The target is a DUF5615 domain-containing protein from Chloroflexota.

Target sequence: MPTSISFLVDENLPLDVAVALRDAGHDVLYVREGEYRGASDEVLWDLAAIQRRILITRDLDFPLRRSPAPAGVILLRVPDTYRRSQIGEVVRNLLAAHDLDQMLGAVTVVRPGYTPRARPIKG

Starting nanobody, numbered sequentially along the chain: QVQLQESGGGLVQAGGSLRLSCTYSGQTSSILGLGWFRQAPGKERETVATILAKFPGTQYADAVKGRFTISRDNAKDTVYLEMNSLKPEDTAVYYCASATRTSGGWSWDNWGQGTQVTVSS

Computed backbone of the complex, before any changes:
Amino acid sequence: MPTSISFLVDENLPLDVAVALRDAGHDVLYVREGEYRGASDEVLWDLAAIQRRILITRDLDFPLRRSPAPAGVILLRVPDTYRRSQIGEVVRNLLAAHDLDQMLGAVTVVRPGYTPRARPIKG
Amino acid sequence: QVQLQESGGGLVQAGGSLRLSCTYSGQTSSILGLGWFRQAPGKERETVATILAKFPGTQYADAVKGRFTISRDNAKDTVYLEMNSLKPEDTAVYYCASATRTSGGWSWDNWGQGTQVTVSS
Repeated sequence: MPTSISFLVDENLPLDVAVALRDAGHDVLYVREGEYRGASDEVLWDLAAIQRRILITRDLDFPLRRSPAPAGVILLRVPDTYRRSQIGEVVRNLLAAHDLDQMLGAVTVVRPGYTPRARPIKG
Repeated sequence: QVQLQESGGGLVQAGGSLRLSCTYSGQTSSILGLGWFRQAPGKERETVATILAKFPGTQYADAVKGRFTISRDNAKDTVYLEMNSLKPEDTAVYYCASATRTSGGWSWDNWGQGTQVTVSS
């Protein structure tokens, strides 16, 4: 199976997140760069699913029952006091320390200073 | 609600190129994405490439990465598949489809009739 992983970055995250992923060689769609600005969580879920992308966002209150689902979901639970560059560093550290293949099919909660916690999308 | 029509298929020698076109009409504002799929005899239909309707995001099956390019022209309601370095394994009926939202998610709801691509060795 190929190990290439593609992402959809929600507009509630700064550009620094998209840059960090792109610097690591990943294909990234960033919502602020397109016509889907202001899209609901349901729309972003569906767009990520159509293209088998991992959806990255700060928060996602949408029930995870829509099908088909994205390739995975990463919830970046960073304090509101973090500057955009610090949020980018959280992503860089995640990529350096963890195998993204383990995040496929899962919702993974990422907090600075904590081990990422993952559970299956269909739980 | 969305009508799709493929064109551009045919017979080509291995190593050759073809460009498929798909025009779509009807309730096109409901389209979230467009895709090319293919089905060889005796095999299941598989995704070849997808493109988002209002965003330049593209995705490719591993077997075609680097050889095929999906693109769209929204002014002409047309999606394209440029196929280069064709191999006999690419022989299939190629289908264009559109993805639309449903109450429980989304699905590839609308399909063209297909166009045959045959790659000879």

Every structure and binding outcome here comes from computation, not experiment.

## Mutant 1

Problem: The binder's G105, in CDR3, makes a backbone hydrogen bond to target R66. Should we prioritize G to S at position 105?

Solution: There is no particular reason to; predicted binding is about unchanged, so we keep the starting design. Serine preserves the bond, although neighboring G104 loses its own to target S67.

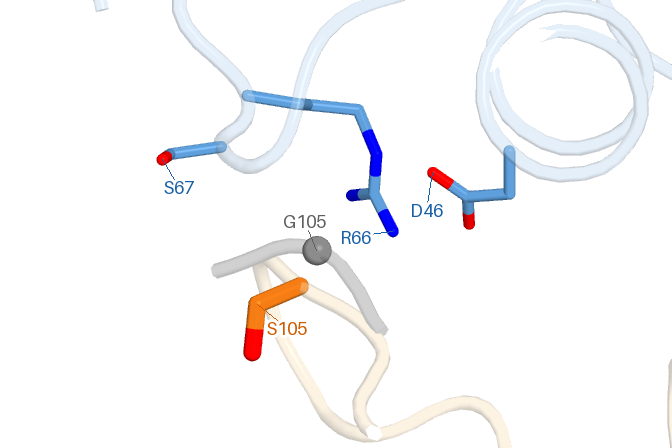
G to S at position 105 near target D46, R66 and S67, with the old residue gray, the new orange and the target blue. Here and below, any dashes link polar atoms that lie close in one sampled model; the text counts only contacts that most of the models share.

## Mutant 2

Problem: L32, in CDR1, rests against L47 and I50 on a target helix. If we change L to P at position 32, do we lose affinity?

Solution: Yes, predicted affinity falls sharply, and no reliable pose emerges. Proline may both remove hydrophobic contact and distort the loop.

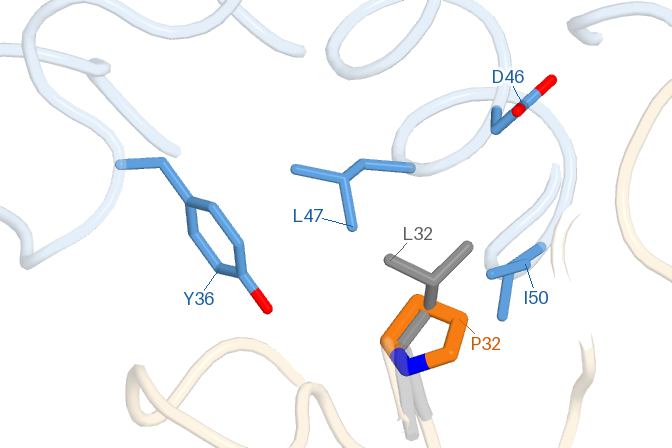
L to P at position 32, overlaid on the earlier pose beside target L47 and I50.

## Mutant 3

Problem: T58, in CDR2, has a backbone hydrogen bond to target R53. With T to A at position 58, is the complex more or less stable?

Solution: Far less stable in the prediction, with no dependable pose. A backbone bond hardly explains this; perhaps threonine supports the local fold.

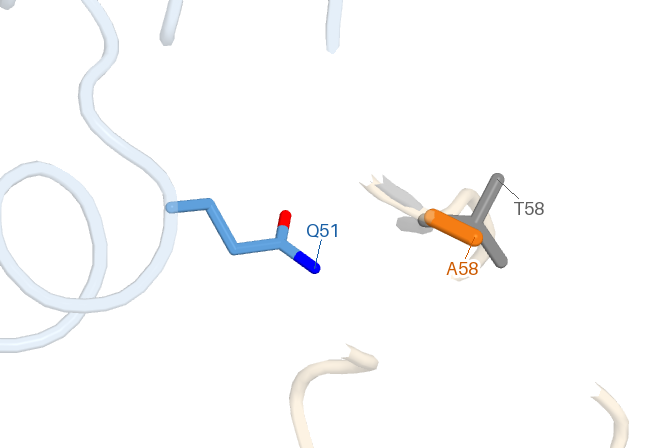
T to A at position 58, overlaid on the earlier pose beside target Q51.

## Mutant 4

Problem: T102, in CDR3, makes a backbone hydrogen bond to target R66. Does T to R at position 102 enhance affinity?

Solution: Yes, predicted affinity improves, and this becomes the running best. Arginine makes the same bond and adds none, so the contacts leave the gain unexplained.

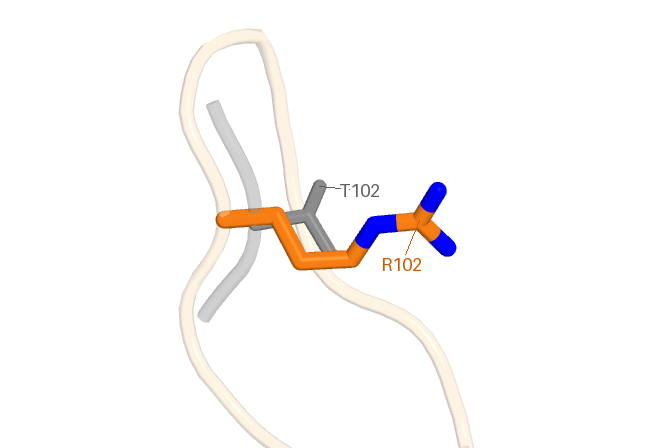
T to R at position 102, with no target residue near enough to draw.

## Mutant 5

Problem: G104, in CDR3, bonds backbone to backbone with target S67. Does G to N at position 104 deserve priority?

Solution: Not especially; expected binding is similar, and the running best stands. Asparagine only brushes target R65, R66 and S67, suggesting that the bond is dispensable here.

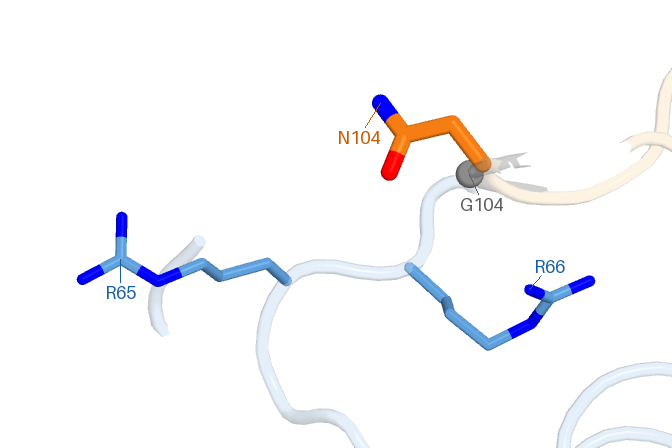
G to N at position 104, near target R65 and R66.

## Mutant 6

Problem: F55, in CDR2, lies against target L29, V31, G34, Y36 and L47. Does F to G at position 55 cost affinity?

Solution: No, predicted affinity rises, and we carry the change forward. Glycine merely grazes target E35, but target Y36 gains packing from binder L52 and a backbone hydrogen bond from binder K54. Removing the ring may let the loop settle against Y36.

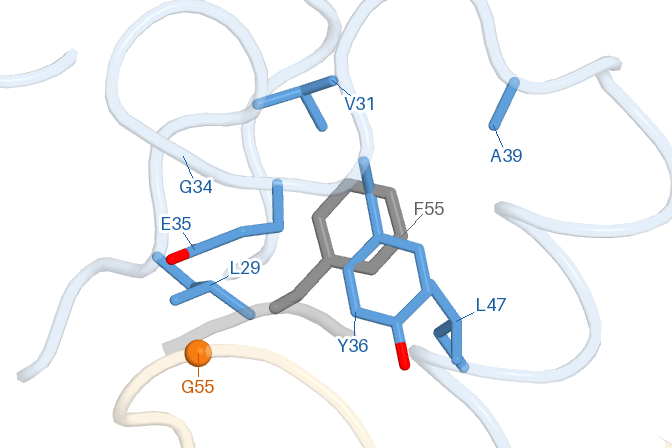
F to G at position 55, with target L29, E35, Y36 and L47.

## Mutant 7

Problem: Binder L52 contacts target Y36, L47 and Q51; binder A99 meets target I50; binder W106 covers target D46, A49, I50 and P68. Do L to T at position 52, A to F at position 99 and W to M at position 106 stabilize or destabilize the complex?

Solution: The modelled complex is far less stable. In the binder, F99 reaches target D46, but T52 loses target L47 and M106 only skims target S67 and P68. Lost hydrophobic packing is plausible, though no single change can be blamed.

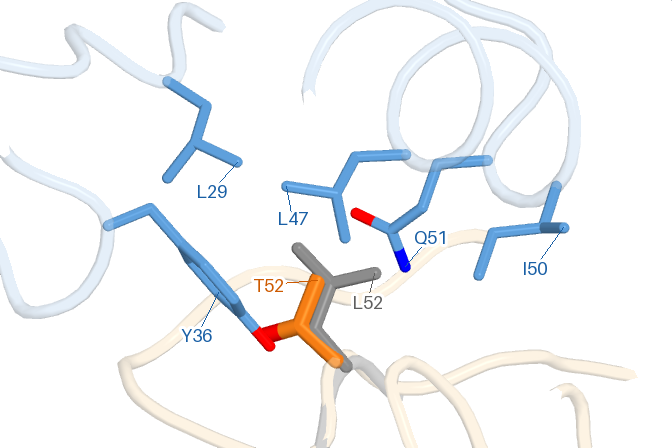
L to T at position 52, with target Y36, L47 and Q51.

## Mutant 8

Problem: Besides its broad packing, W106 in CDR3 hydrogen-bonds to the backbone of target P68. Does W to L at position 106 improve on the running best?

Solution: No, predicted affinity is diminished. Leucine still meets target D46, I50 and P68, but loses A49 and the hydrogen bond, while binder G105 releases target R66. Hydrophobicity alone apparently cannot replace the broad indole ring.

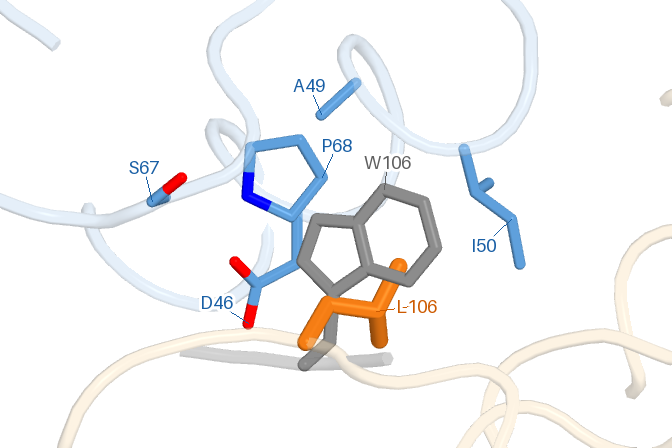
W to L at position 106, with target D46, A49, I50 and P68.

## Mutant 9

Problem: Binder L32 now sits against target D46, L47 and I50. Binder A53 grazes target Y36, and binder G104 grazes target R66 and S67. Should we prioritize L to F at position 32, A to Y at position 53 and G to S at position 104 together?

Solution: Yes, predicted binding rises, giving a new running best. Binder F32 covers target D46 and I50, binder S104 pairs backbones with target S67, and binder Y53 finds no steady partner. Binder T58 and Y60 gain backbone bonds to target Q51 and R52, although binder W106 loses its bond to target P68. The interface seems to readjust, and we cannot divide the credit.

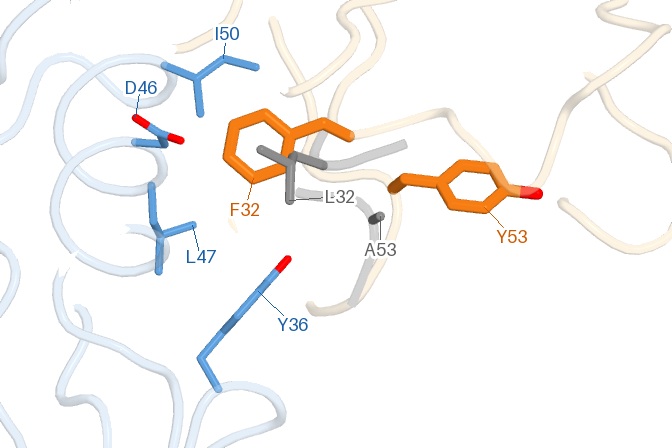
L to F at position 32 and A to Y at position 53, with target Y36, D46, L47 and I50.

## Mutant 10

Problem: Binder L52 and W106 press on the target helix and nearby loops, while binder Q59 hydrogen-bonds to target strand residues S6 and D27. Do we lose affinity with L to S at position 52, Q to N at position 59 and W to H at position 106?

Solution: Yes, predicted affinity drops steeply, and the pose changes. Binder S52 bonds to target Q51, binder N59 to the backbone of target A49, and binder H106 leans on target R66. These smaller polar side chains probably cannot sustain the earlier contacts.

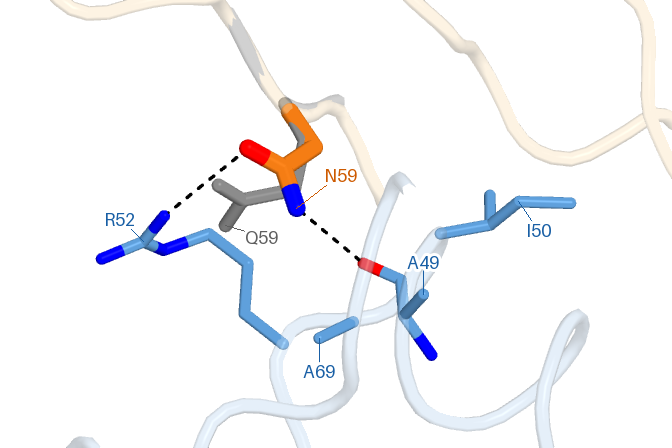
Q to N at position 59 near target A49 and R52, with the old binder overlaid on the new pose.

## Mutant 11

Problem: Binder T50 and G57 lightly touch target Q51, and binder G105 bonds to target R66. Is the complex more or less stable with T to N at position 50, G to L at position 57 and G to R at position 105?

Solution: Much less stable, as computed, and the binder's placement is uncertain. Bulk replacing the glycines may crowd the interface, but the changes are not separated.

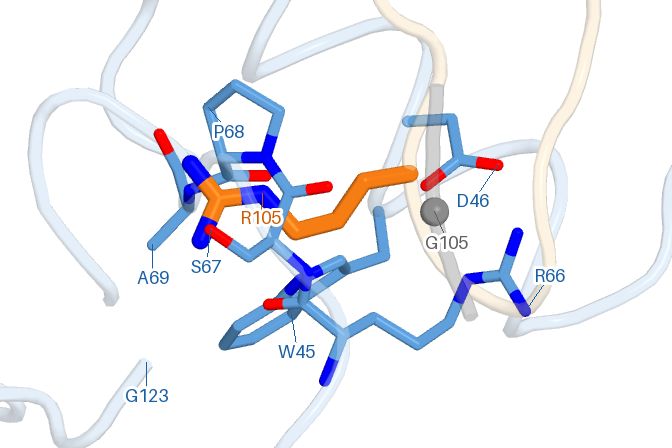
G to R at position 105, overlaid on the earlier pose near target D46, R66 and S67.

## Mutant 12

Problem: Binder F32 covers target D46 and I50; binder T58 and G105 make backbone bonds to target Q51 and R66. Do F to A at position 32, T to K at position 58 and G to V at position 105 enhance affinity?

Solution: No, predicted affinity is greatly diminished, without a trustworthy pose. Lost packing at 32, a disturbed fold at 58 or crowding at 105 could each contribute.

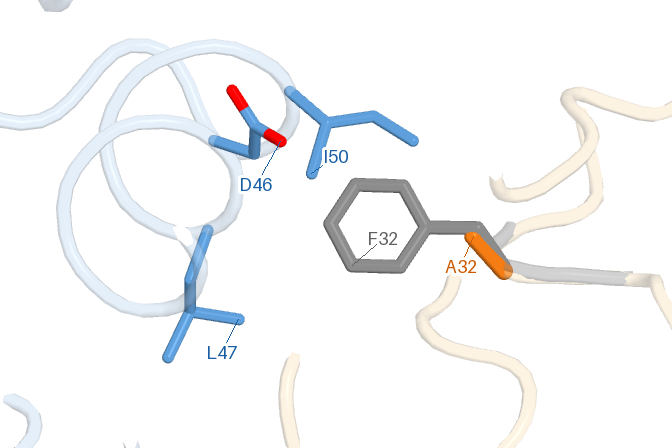
F to A at position 32, overlaid on the earlier pose beside target D46, L47 and I50.

## Mutant 13

Problem: Binder G55 skims target E35, binder T58 bonds to target Q51, and binder R101 forms a salt bridge with target D46. Is a mutant with G to R at position 55, T to D at position 58 and R to T at position 101 a priority?

Solution: No, expected binding falls heavily, and the pose is unresolved. Removing the salt bridge may matter, but so may replacing T58 or restoring bulk at 55.

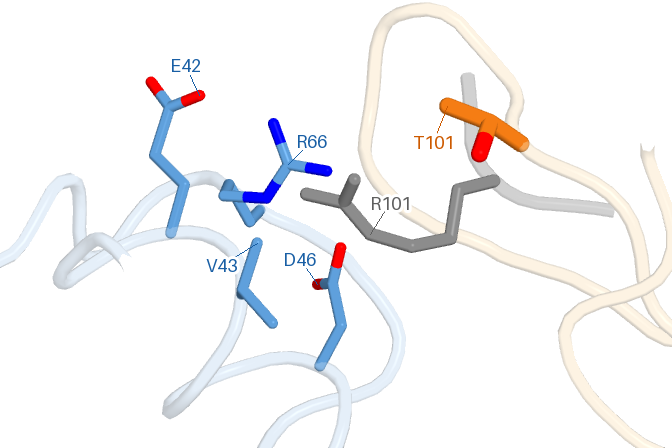
R to T at position 101, overlaid on the earlier pose near target E42, V43, D46 and R66.

## Mutant 14

Problem: Binder G105 still has its backbone bond to target R66. If we change G to L at position 105, does affinity suffer?

Solution: Yes, predicted affinity falls. Leucine loses the bond and only brushes target R66 and S67. Since serine is tolerated earlier, size is the likely difficulty.

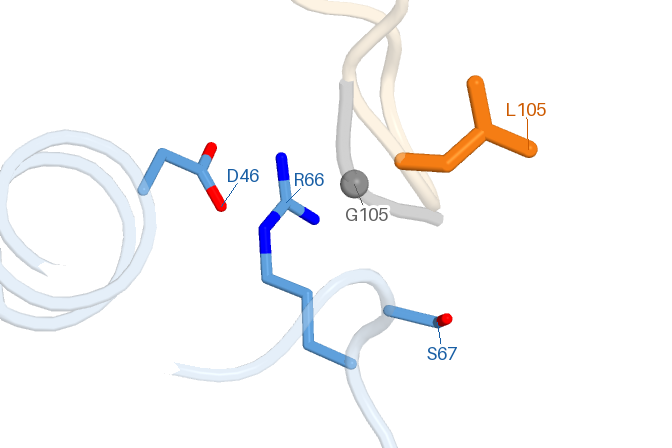
G to L at position 105, with target D46, R66 and S67.

## Mutant 15

Problem: T50, in CDR2, has only glancing contact with target I50 and Q51. Does T to S at position 50 make the complex more or less stable?

Solution: Predicted stability is about equal, so we keep threonine. Serine makes the same faint contacts, suggesting that the methyl group contributes little.

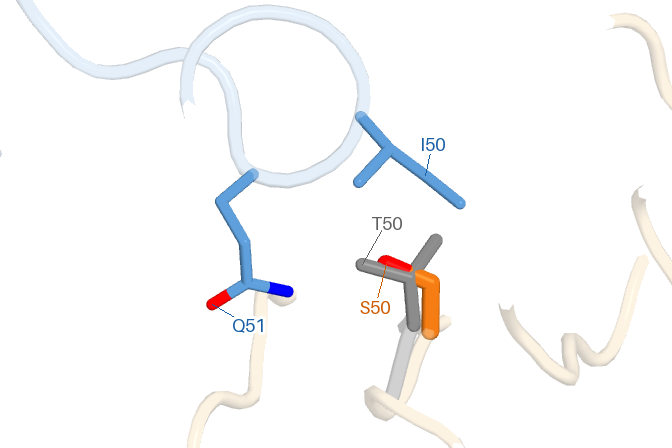
T to S at position 50, beside target I50 and Q51.

## Mutant 16

Problem: Binder A99 grazes target I50, while binder S103 and S104 make backbone bonds to target R66 and S67. Do A to Q at position 99, S to K at position 103 and S to T at position 104 raise affinity over the running best?

Solution: No, computed affinity is far lower, and no convincing pose forms. Lysine might be repelled by target R65 and R66, or glutamine might crowd the helix; neither is tested alone.

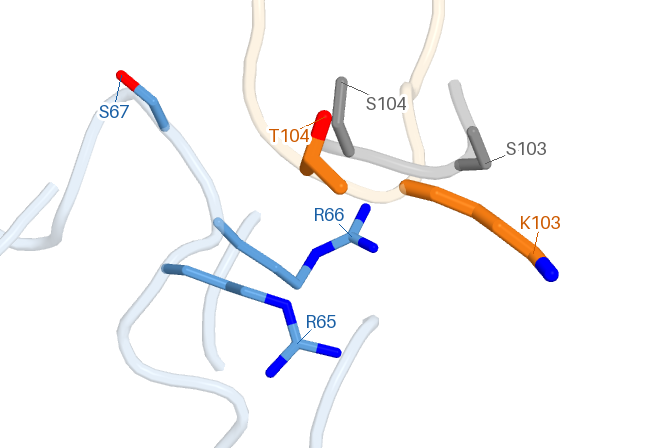
S to T at position 104 and S to K at position 103, overlaid on the earlier pose near target R65, R66 and S67.

## What the predictions favor

The overall best is mutant 9, predicted to bind far better than the start. It carries L to F at position 32, A to Y at position 53, F to G at position 55, T to R at position 102 and G to S at position 104.

Final sequence: QVQLQESGGGLVQAGGSLRLSCTYSGQTSSIFGLGWFRQAPGKERETVATILYKGPGTQYADAVKGRFTISRDNAKDTVYLEMNSLKPEDTAVYYCASATRRSSGWSWDNWGQGTQVTVSS

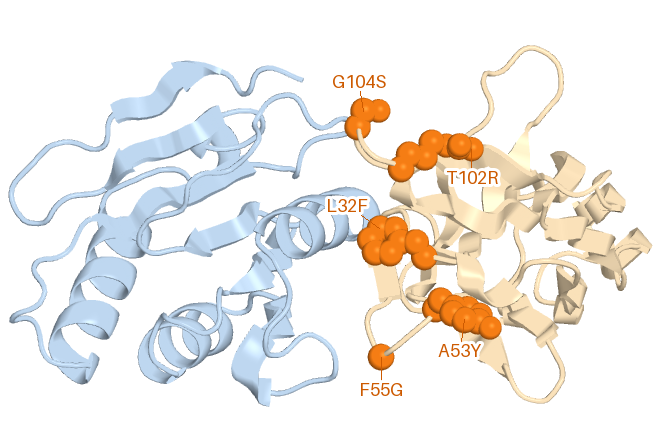
The final complex, with the target pale blue, the binder pale orange and side chains that differ from the start as orange spheres.

The predictions favor hydrophobic cover for the target helix from D46 to Q51, supplied by binder F32, L52, W106 and W108, with tryptophan preferred over leucine at 106. Around this patch, binder R101 pairs with target D46 and binder Q59 reaches target S6 and D27, though neither is tested alone.

Binder positions 102 to 106 hold target R66 and S67 through backbone bonds, favoring arginine over threonine at 102 and a small residue at 105. In CDR2, the predictions prefer threonine at 58 and glycine at 55, despite phenylalanine's broader contacts there. They argue against proline at 32, bulk at 105, and shrinking the binder's L52 and W106 together.